Q: The target is a bacterial ribonuclease: MDGWRSSLRSRTIRRSAAASRSERSRRNERPQNRVLSAVNSYTHPLTTEQATKLRALVDRLGFTVAPRPYTIFFAQKEKLSIAVYEKGPKVLLQGKGIEEFVQFHLEPEILEEAKLGYEEVHSPEMFEPHFGVDESGKGDFFGPLVIAGVYVDRGIARKFMEAGIQDSKRIGSDARIHALADTIRKTQGAVFDTVVIGPDRYNDLYEKFGNLNSLLGWGHARVIENLLAKRPDCPRALSDKFADARVIQKSLLQRGRGIQLDQRTKAESDFAVAAASIMAREGFIDWLDRRGKAMGVKLGRGVSAAVKQAARDLVAKNGPDVLRQVAKVHFRTAHEIAPESFAAPAPRSEWRR

The starting minibinder is: MSELVKRLMKDPDVRQDVKDLEYFIKVRYNNARIALEIPENVDSEKDKKMLYKVLKAELPEFKEIFKDYLSDEEVDAVFEYIFSRLVS

Co-folded model of the target and the binder:
């Protein structure tokens, strides 16, 4: 079905009404609006297995399936049509609700990986030369803050996409993180940098900067400067938006003044940023493992009950000052465990927790 | 060019509706062409036939969109005219 109109065309009165076309022509701005909305489309290659899964999905979602030339199937519901062509195979989505269908159904249930056709058409800049920068550990009580950066050009970005490089938060296994990080390091032309800010230095810097966003801005700028020492001709750097871009710009040195600095929400869809997230998470995981072995304790992620218990046990054995060596002491967790040694975090105002 | 299409393009009451339909057909043509991996300058008779069949199956939608402005015969005539220009 058309994305705008139901099929009410059988009434003879509509044909008779055409006799006053002059007035209707002057008031017929609505056909133009319908035409403009019909330009929305999305296409993506599918395997035959994915086409079969997609057919089952549209049946489950209540789409009406009908035959169309050269298709494995055609499905329609409300103002959204889905054609899966035999050639490829390839899916074509037309009409309304495309982004919602892609985000909540097609990508997570059928594609499961980063999608070349969608990303390359809608974000061609992600295949141009640039640095991607990201951090790991900022929300974890134990461990360091790790900032990483990775250079891509068109060839490297395609290799990362083909290798399944995606945001580290979507990767559930530490072994998989290590394997992907090895792939990033071994990619021909790979240029990367990692800055590990251990808890002792983190706590000192946090006290000096007075807030997390300024510390992150410093760390991102440091990585960009280090990458520019290796690729001085790189024109652009991209990071996830955590504050005004000027927080990073203030920390850039002479070398970094000429770079175009971009920030956006959901930057993790960029392959350079995704690769940086993996490298940063590997650095974080490795630090926790090494320090945990050295202390004979498991240093967990986050601020879970298990993390709080491990922190209490460490304080009971070693005294409260041990937390400065293994954890970020501005977290409420530190105050809860050792209130005489660590102040409660300030109420939210000019601070970001 | 059919005599009907010539009249429609000269008729001030409907020539804008015809232009809107032409634009819609061009968009759907390009969507199909891209999905079928057919280059912009279509020169294969196999590809022209494939595109024709795909777009012909969309004609009921074109007619529904324009039902208050153009007759089914008028939509048919414009479609055939525009499609022939797109593949030429």
């Amino acid at each position: 079905m058309d994305g705008w109109r139901s099929s009410l065309r059988s009434r003879t009165i509509r044909r008779s009404a055409a006799a006053s076309r002059s007035e209707r022509s002057r008031r017929n701005e609505r056909p133009q609006n319908r035409v403009l909305s019909a330009v929305n489309s999305y296409t993506h290659p599918l395997t035959t297995e994915q086409a079969t899964k997609l057919r089952a999905l549209v049946d489950r979602l209540g789409f009406t399936v009908a035959p169309r030339p050269y298709t494995i199937f055609f499905a329609q519901k409300e103002k959204l049509s889905i054609a899966v062509y035999e050639k490829g195979p390839k899916v074509l989505l037309q009409g309304k609700g495309i982004e919602e269908f892609v985000q909540f159904h097609l990508e997570p249930e059928i594609l499961e990986e980063a999608k070349l056709g969608y990303e390359e058409v809608h974000s061609p800049e992600m295949f141009e030369p640039h640095f991607g920068v990201d951090e790991s550990g900022k929300g974890d009580f134990f461990g360091p803050l790790v900032i990483a950066g990775v250079y891509v050009d068109r060839g490297i970005a395609r290799k990362f996409m083909e290798a399944g490089i995606q945001d580290s938060k979507r990767i559930g296994s530490d072994a998989r993180i290590h394997a992907l990080a090895d792939t990033i390091r071994k990619t021909q032309g790979a240029v990367f940098d990692t800055v590990v800010i251990g808890p002792d230095r983190y706590n000192d810097l946090y006290e000096k900067f007075g807030n997390l966003n300024s510390l992150l801005g410093w760390g991102h700028a440091r990585v960009i400067e280090n990458l520019l020492a290796k690729r001085p001709d790189c024109p652009r750097a991209l990071s996830d938006k955590f504050a005004d871009a000027r927080v990073i710009q203030k920390s850039l040195l002479q070398r970094g003044r000429g770079i175009q600095l971009d920030q956006r929400t959901k930057a993790e869809s960029d392959f350079a940023v995704a690769a940086a997230s993996i490298m940063a998470r590997e650095g974080f995981i490795d630090w926790l493992d090494r320090r945990g072995k050295a202390m004979g304790v498991k240093l967990g992620r986050g601020v879970s009950a298990a993390v709080k218990q491990a922190a209490r046990d460490l304080v009971a054995k070693n005294g409260p000052d041990v937390l400065r060596q293994v954890a970020k002491v501005h977290f409420r967790t530190a105050h809860e465990i050792a209130p005489e040694s660590f102040a409660a975090p300030a109420p939210r105002s000019e601070w970001r927790r | 060019m059919s005599e009907l299409v010539k009249r429609l393009m000269k008729d001030p009451d409907v020539r804008q509706d015809v232009k809107d339909l032409e634009y819609f057909i061009k968009v759907r043509y390009n969507n199909a062409r891209i999905a079928l991996e057919i280059p912009e300058n279509v020169d294969s008779e196999k590809d022209k036939k494939m595109l024709y069949k795909v777009l012909k199956a969309e004609l009921p939608e074109f007619k529904e969109i324009f039902k208050d402005y153009l007759s089914d015969e008028e939509v048919d005539a414009v479609f055939e005219y525009i499609f022939s220009r797109l593949v030429s």

A: All structures and outcomes here are computed predictions, with no binding measurements behind them.

Q: What do the binder edits D11G and E37D do in the first trial?

A: The calculation favors them, and both enter the running best. Binder loop residue 37 keeps its salt bridge to target K90 with a shorter side chain, while loop residue 11 has no lasting contact in either form. The pose shifts, and the contacts don't reveal which edit matters.

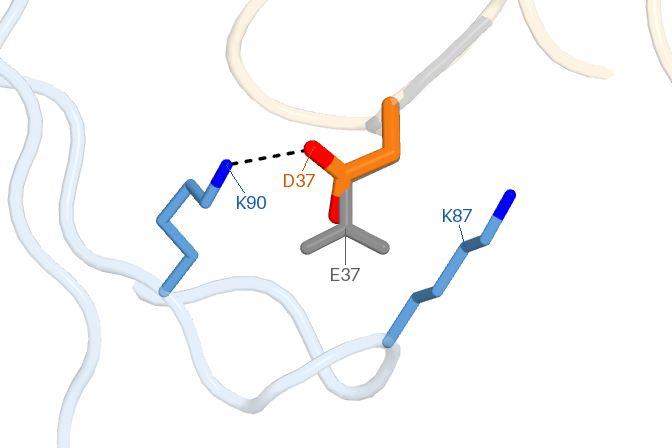
E37D near target K87 and K90, with the old binder overlaid on the new pose, the old side chain gray, the new orange and target residues blue. Here and below, any dashes link polar atoms that lie close in one sampled model; some don't hold up in repeat predictions, and the text doesn't count them.

Q: What about A35K with E58D?

A: This pair is strongly disfavored. Binder A35, in helix 2, rests against target Y85 and L92, while E58, in helix 3, only grazes target R68 and Q94. The variant cannot be placed reliably. Lysine may be too bulky for alanine's spot, though the two edits are not separated.

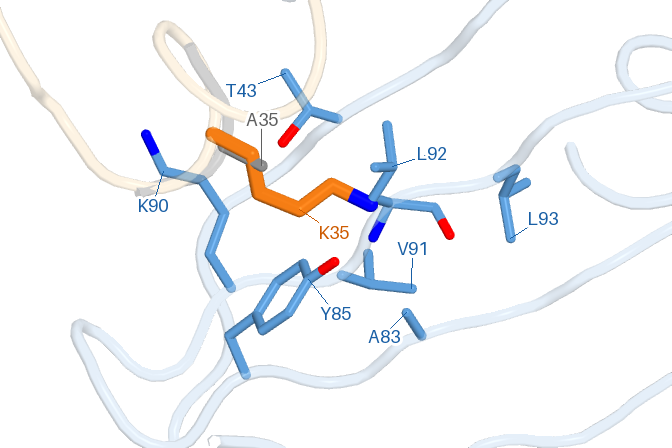
A35K, superimposed on the earlier pose, near target Y85, K90 and L92.

Q: And N31S with I34D, both in helix 2?

A: They are expected to hurt. Binder N31 hydrogen-bonds to target S41 and Q94 and lies against L92, whereas serine scarcely reaches them. Binder D34 gains hydrogen bonds to target T43 and, through the backbone, K90, but the pose shifts and binder R28 loses its bond to target Q94. The gains probably fail to cover the losses.

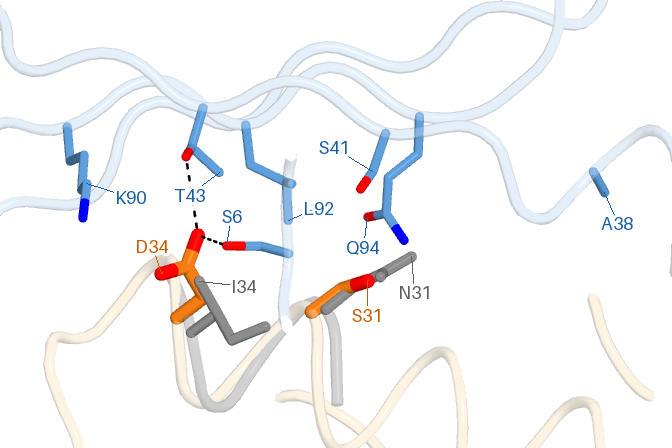
N31S and I34D with target S41, T43, K90, L92 and Q94.

Q: How do D20N and L36E fare?

A: The calculation disfavors them heavily. Binder D20 only brushes target Q32 and V35, but binder L36 leans on target Y85 and makes a backbone hydrogen bond to K87. No dependable pose emerges after the edits. Trading a hydrophobic contact for a charge at 36 is a plausible cause.

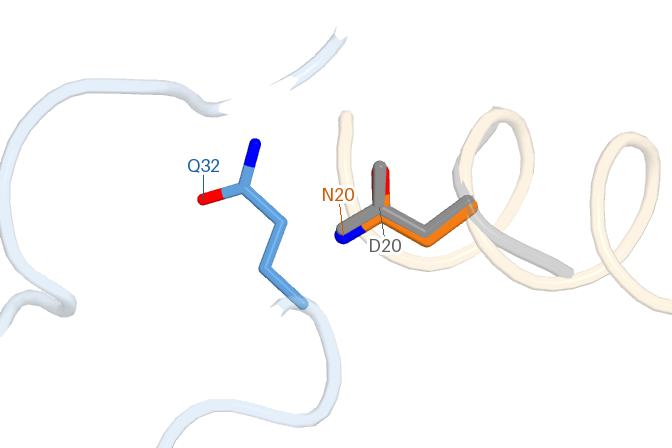
D20N, placed on the earlier pose, beside target Q32.

Q: What happens with D17W and K49L?

A: These are disfavored. Binder residue 17 loses a marginal contact with target P31, and residue 49 stays at the fringe of target Y70. The pose shifts, but such faint contacts don't explain the decline.

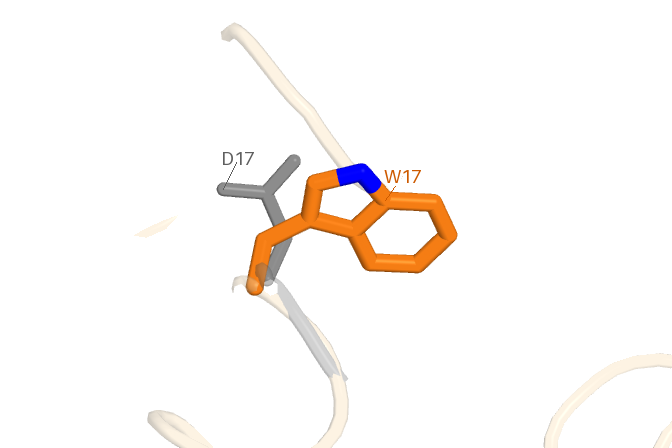
D17W, with the old binder overlaid on the new pose and no target residue near enough to draw.

Q: What of A35E together with L36P?

A: They are expected to hurt badly. Both original residues touch target Y85, and with them replaced, the binder's placement becomes uncertain. Glutamate brings bulk and charge toward target L92, and proline can distort a helix, so either could be responsible.

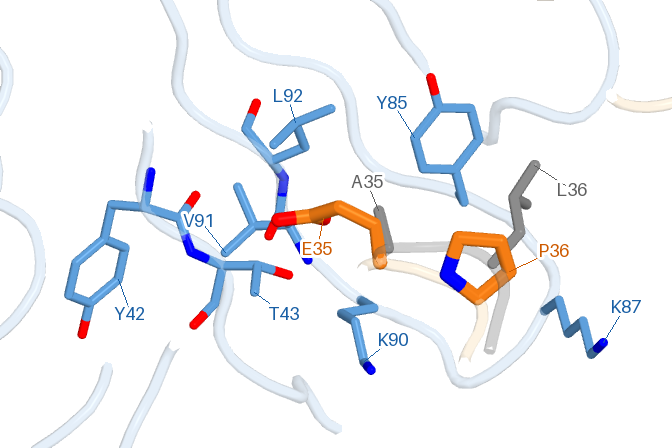
A35E and L36P, superimposed on the earlier pose, near target Y85, K87 and L92.

Q: How does I65L with V87I compare?

A: It comes out about level, so the running best stays. Binder L65 still lies against target R34 but lacks the backbone hydrogen bond that I65 makes. In the shifted pose, binder E61 gains a salt bridge to target R68 and a hydrogen bond to Q76, perhaps compensating. Binder residue 87 has no persistent contact either way.

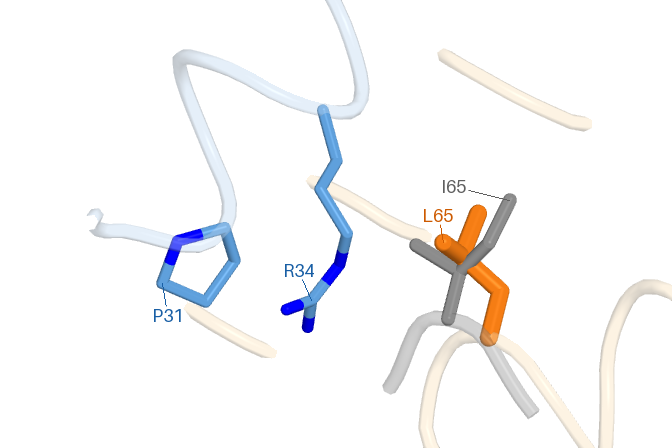
I65L beside target P31 and R34.

Q: And A35W with K49Y?

A: The calculation is roughly indifferent, and neither edit is kept. The pose, however, is different: binder W35 leaves target Y85 and L92 for a patch including Y206, F209 and L212, and residue 49 loses its light touch on target Y70. The even result therefore doesn't show that tryptophan fits the original site.

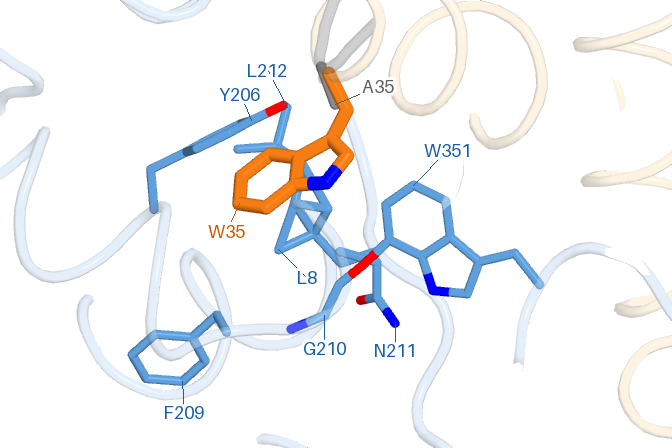
A35W among target Y206, F209, G210, N211 and L212, with the old binder overlaid on the new pose.

Q: What does M50E do alone?

A: It is strongly disfavored. This helix 3 residue contacts target Y70 before and after, and the shifted pose even adds a backbone hydrogen bond between binder A57 and target R68. The likely cost is chemical: methionine suits an aromatic ring, whereas glutamate must shed water to sit there.

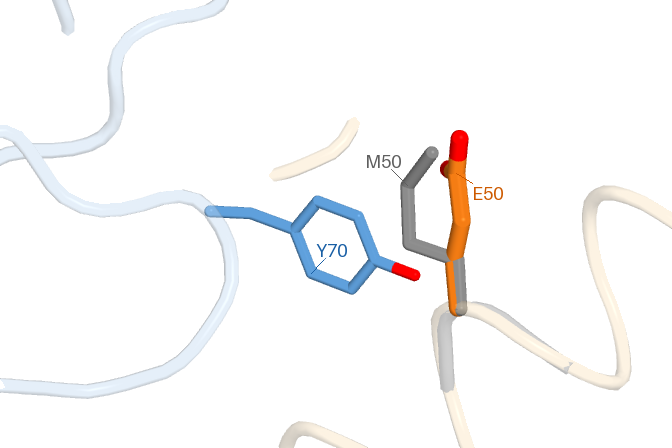
M50E beside target Y70, with the old binder set on the new pose.

Q: And F24L alone?

A: This edit is expected to help, and it joins the running best. In helix 2, F24 touches target V35 and A38, while leucine here touches only A38. The pose shifts and binder Y23 loses target V35, but binder R28 gains a hydrogen bond to the backbone of target A38, and binder E58 gains one to target Q94. The smaller side chain may let those groups settle into reach.

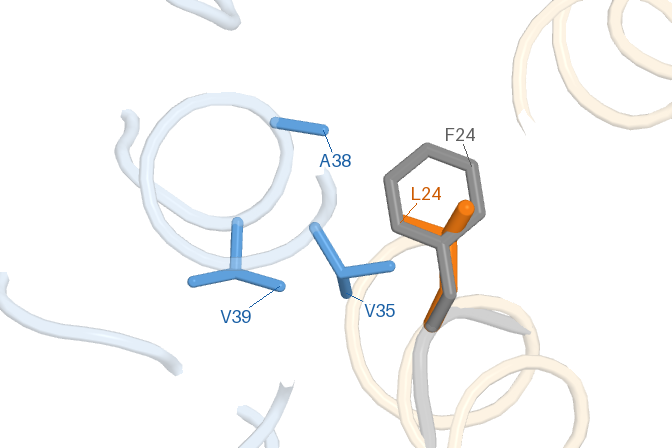
F24L near target V35, A38 and V39, with the old binder overlaid on the new pose.

Q: What comes of R28S with L36F?

A: The calculation disfavors them by a wide margin. Binder R28 hydrogen-bonds to target A38 and Q94, and binder L36 sits against target Y85, but the variant has no trustworthy pose. Serine is probably too short for those bonds, and phenylalanine may crowd Y85. The trial cannot apportion the blame.

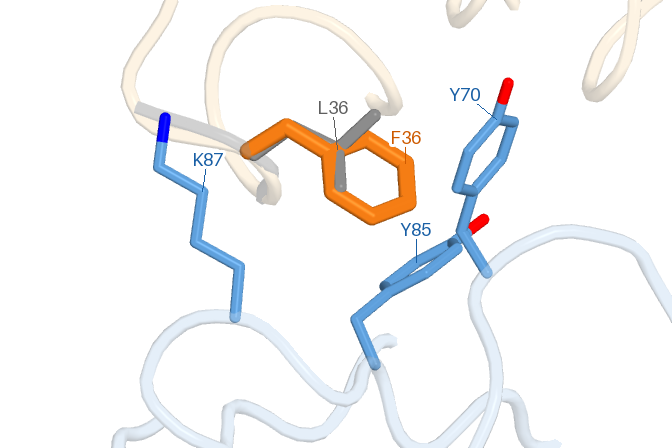
L36F, placed on the earlier pose, near target Y70, Y85 and K87.

Q: How about N30D with M50I?

A: Little change is expected, and the running best stands. Binder residue 30 makes no stable contact in either form, and I50 keeps the contact with target Y70. Set beside M50E, this suggests that position 50 needs hydrophobic character more than methionine itself.

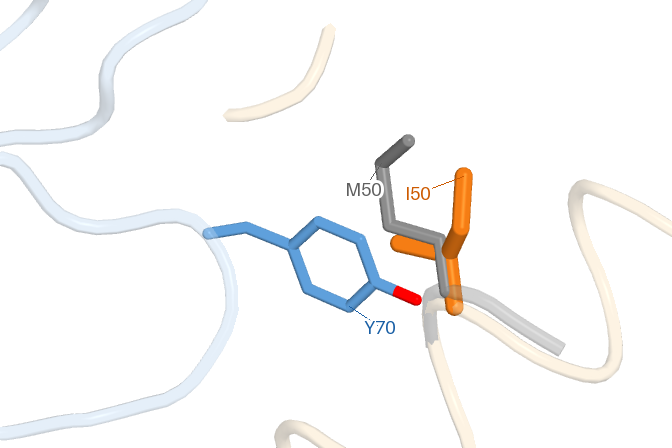
M50I beside target Y70.

Q: And K53D with I82K?

A: The pair is favored by the calculation and carried forward. In helix 3, D53 keeps lysine's contacts with target P69 and Y70 and adds a hydrogen bond to Y70. Binder D68 also gains a salt bridge to target R34. Residue 82, in helix 4, has no regular contact before or after, so K53D offers the readier explanation, though it is not isolated.

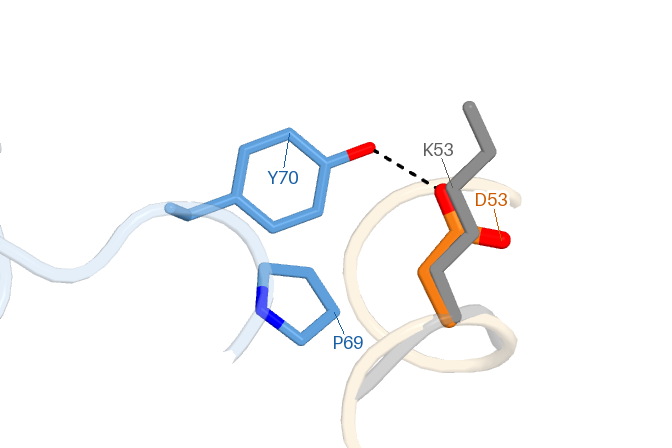
K53D near target P69 and Y70, with the old binder set on the new pose.

Q: Which design is best overall?

A: The one carrying D11G, F24L, E37D, K53D and I82K, which is strongly favored over the start and has a confidently predicted interface: MSELVKRLMKGPDVRQDVKDLEYLIKVRYNNARIALDIPENVDSEKDKKMLYDVLKAELPEFKEIFKDYLSDEEVDAVFEYKFSRLVS

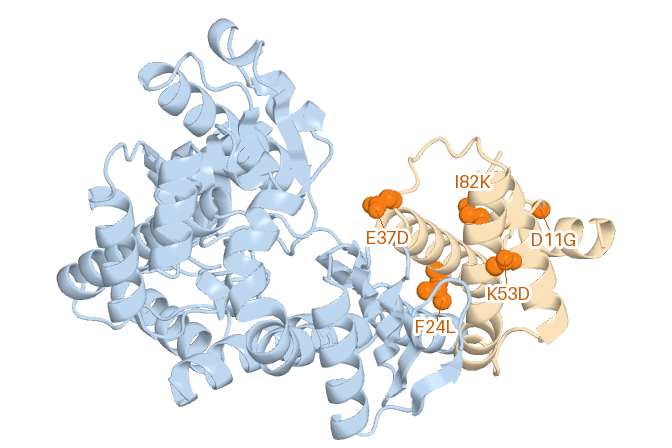
The whole final complex, with the target pale blue, the binder pale orange and side chains differing from the start as orange spheres.

Q: What does this target want from a binder?

A: The predictions favor hydrophobic binder residues at 23, 24 and 27 against the target helix bearing V35, A38 and V39, with leucine preferred to phenylalanine at 24. Facing the target's strands, they favor binder R28 and N31 as hydrogen-bonding groups around target S41 and Q94, small A35 and aliphatic L36 against target Y85, and an acid at 37 for target K90.

At the target's P69 and Y70 loop, they favor methionine or isoleucine at binder position 50, and probably aspartate at 53. Binder I65, F66 and Y69 add nonpolar and aromatic contacts around target P31, R34 and V35, supported by binder D68's salt bridge.

The clearest thing to avoid is glutamate at 50. Less certainly, since the evidence comes from paired edits, the predictions also argue against shortening binder R28 or N31, replacing L36, or enlarging A35 if the binder is to stay at this site.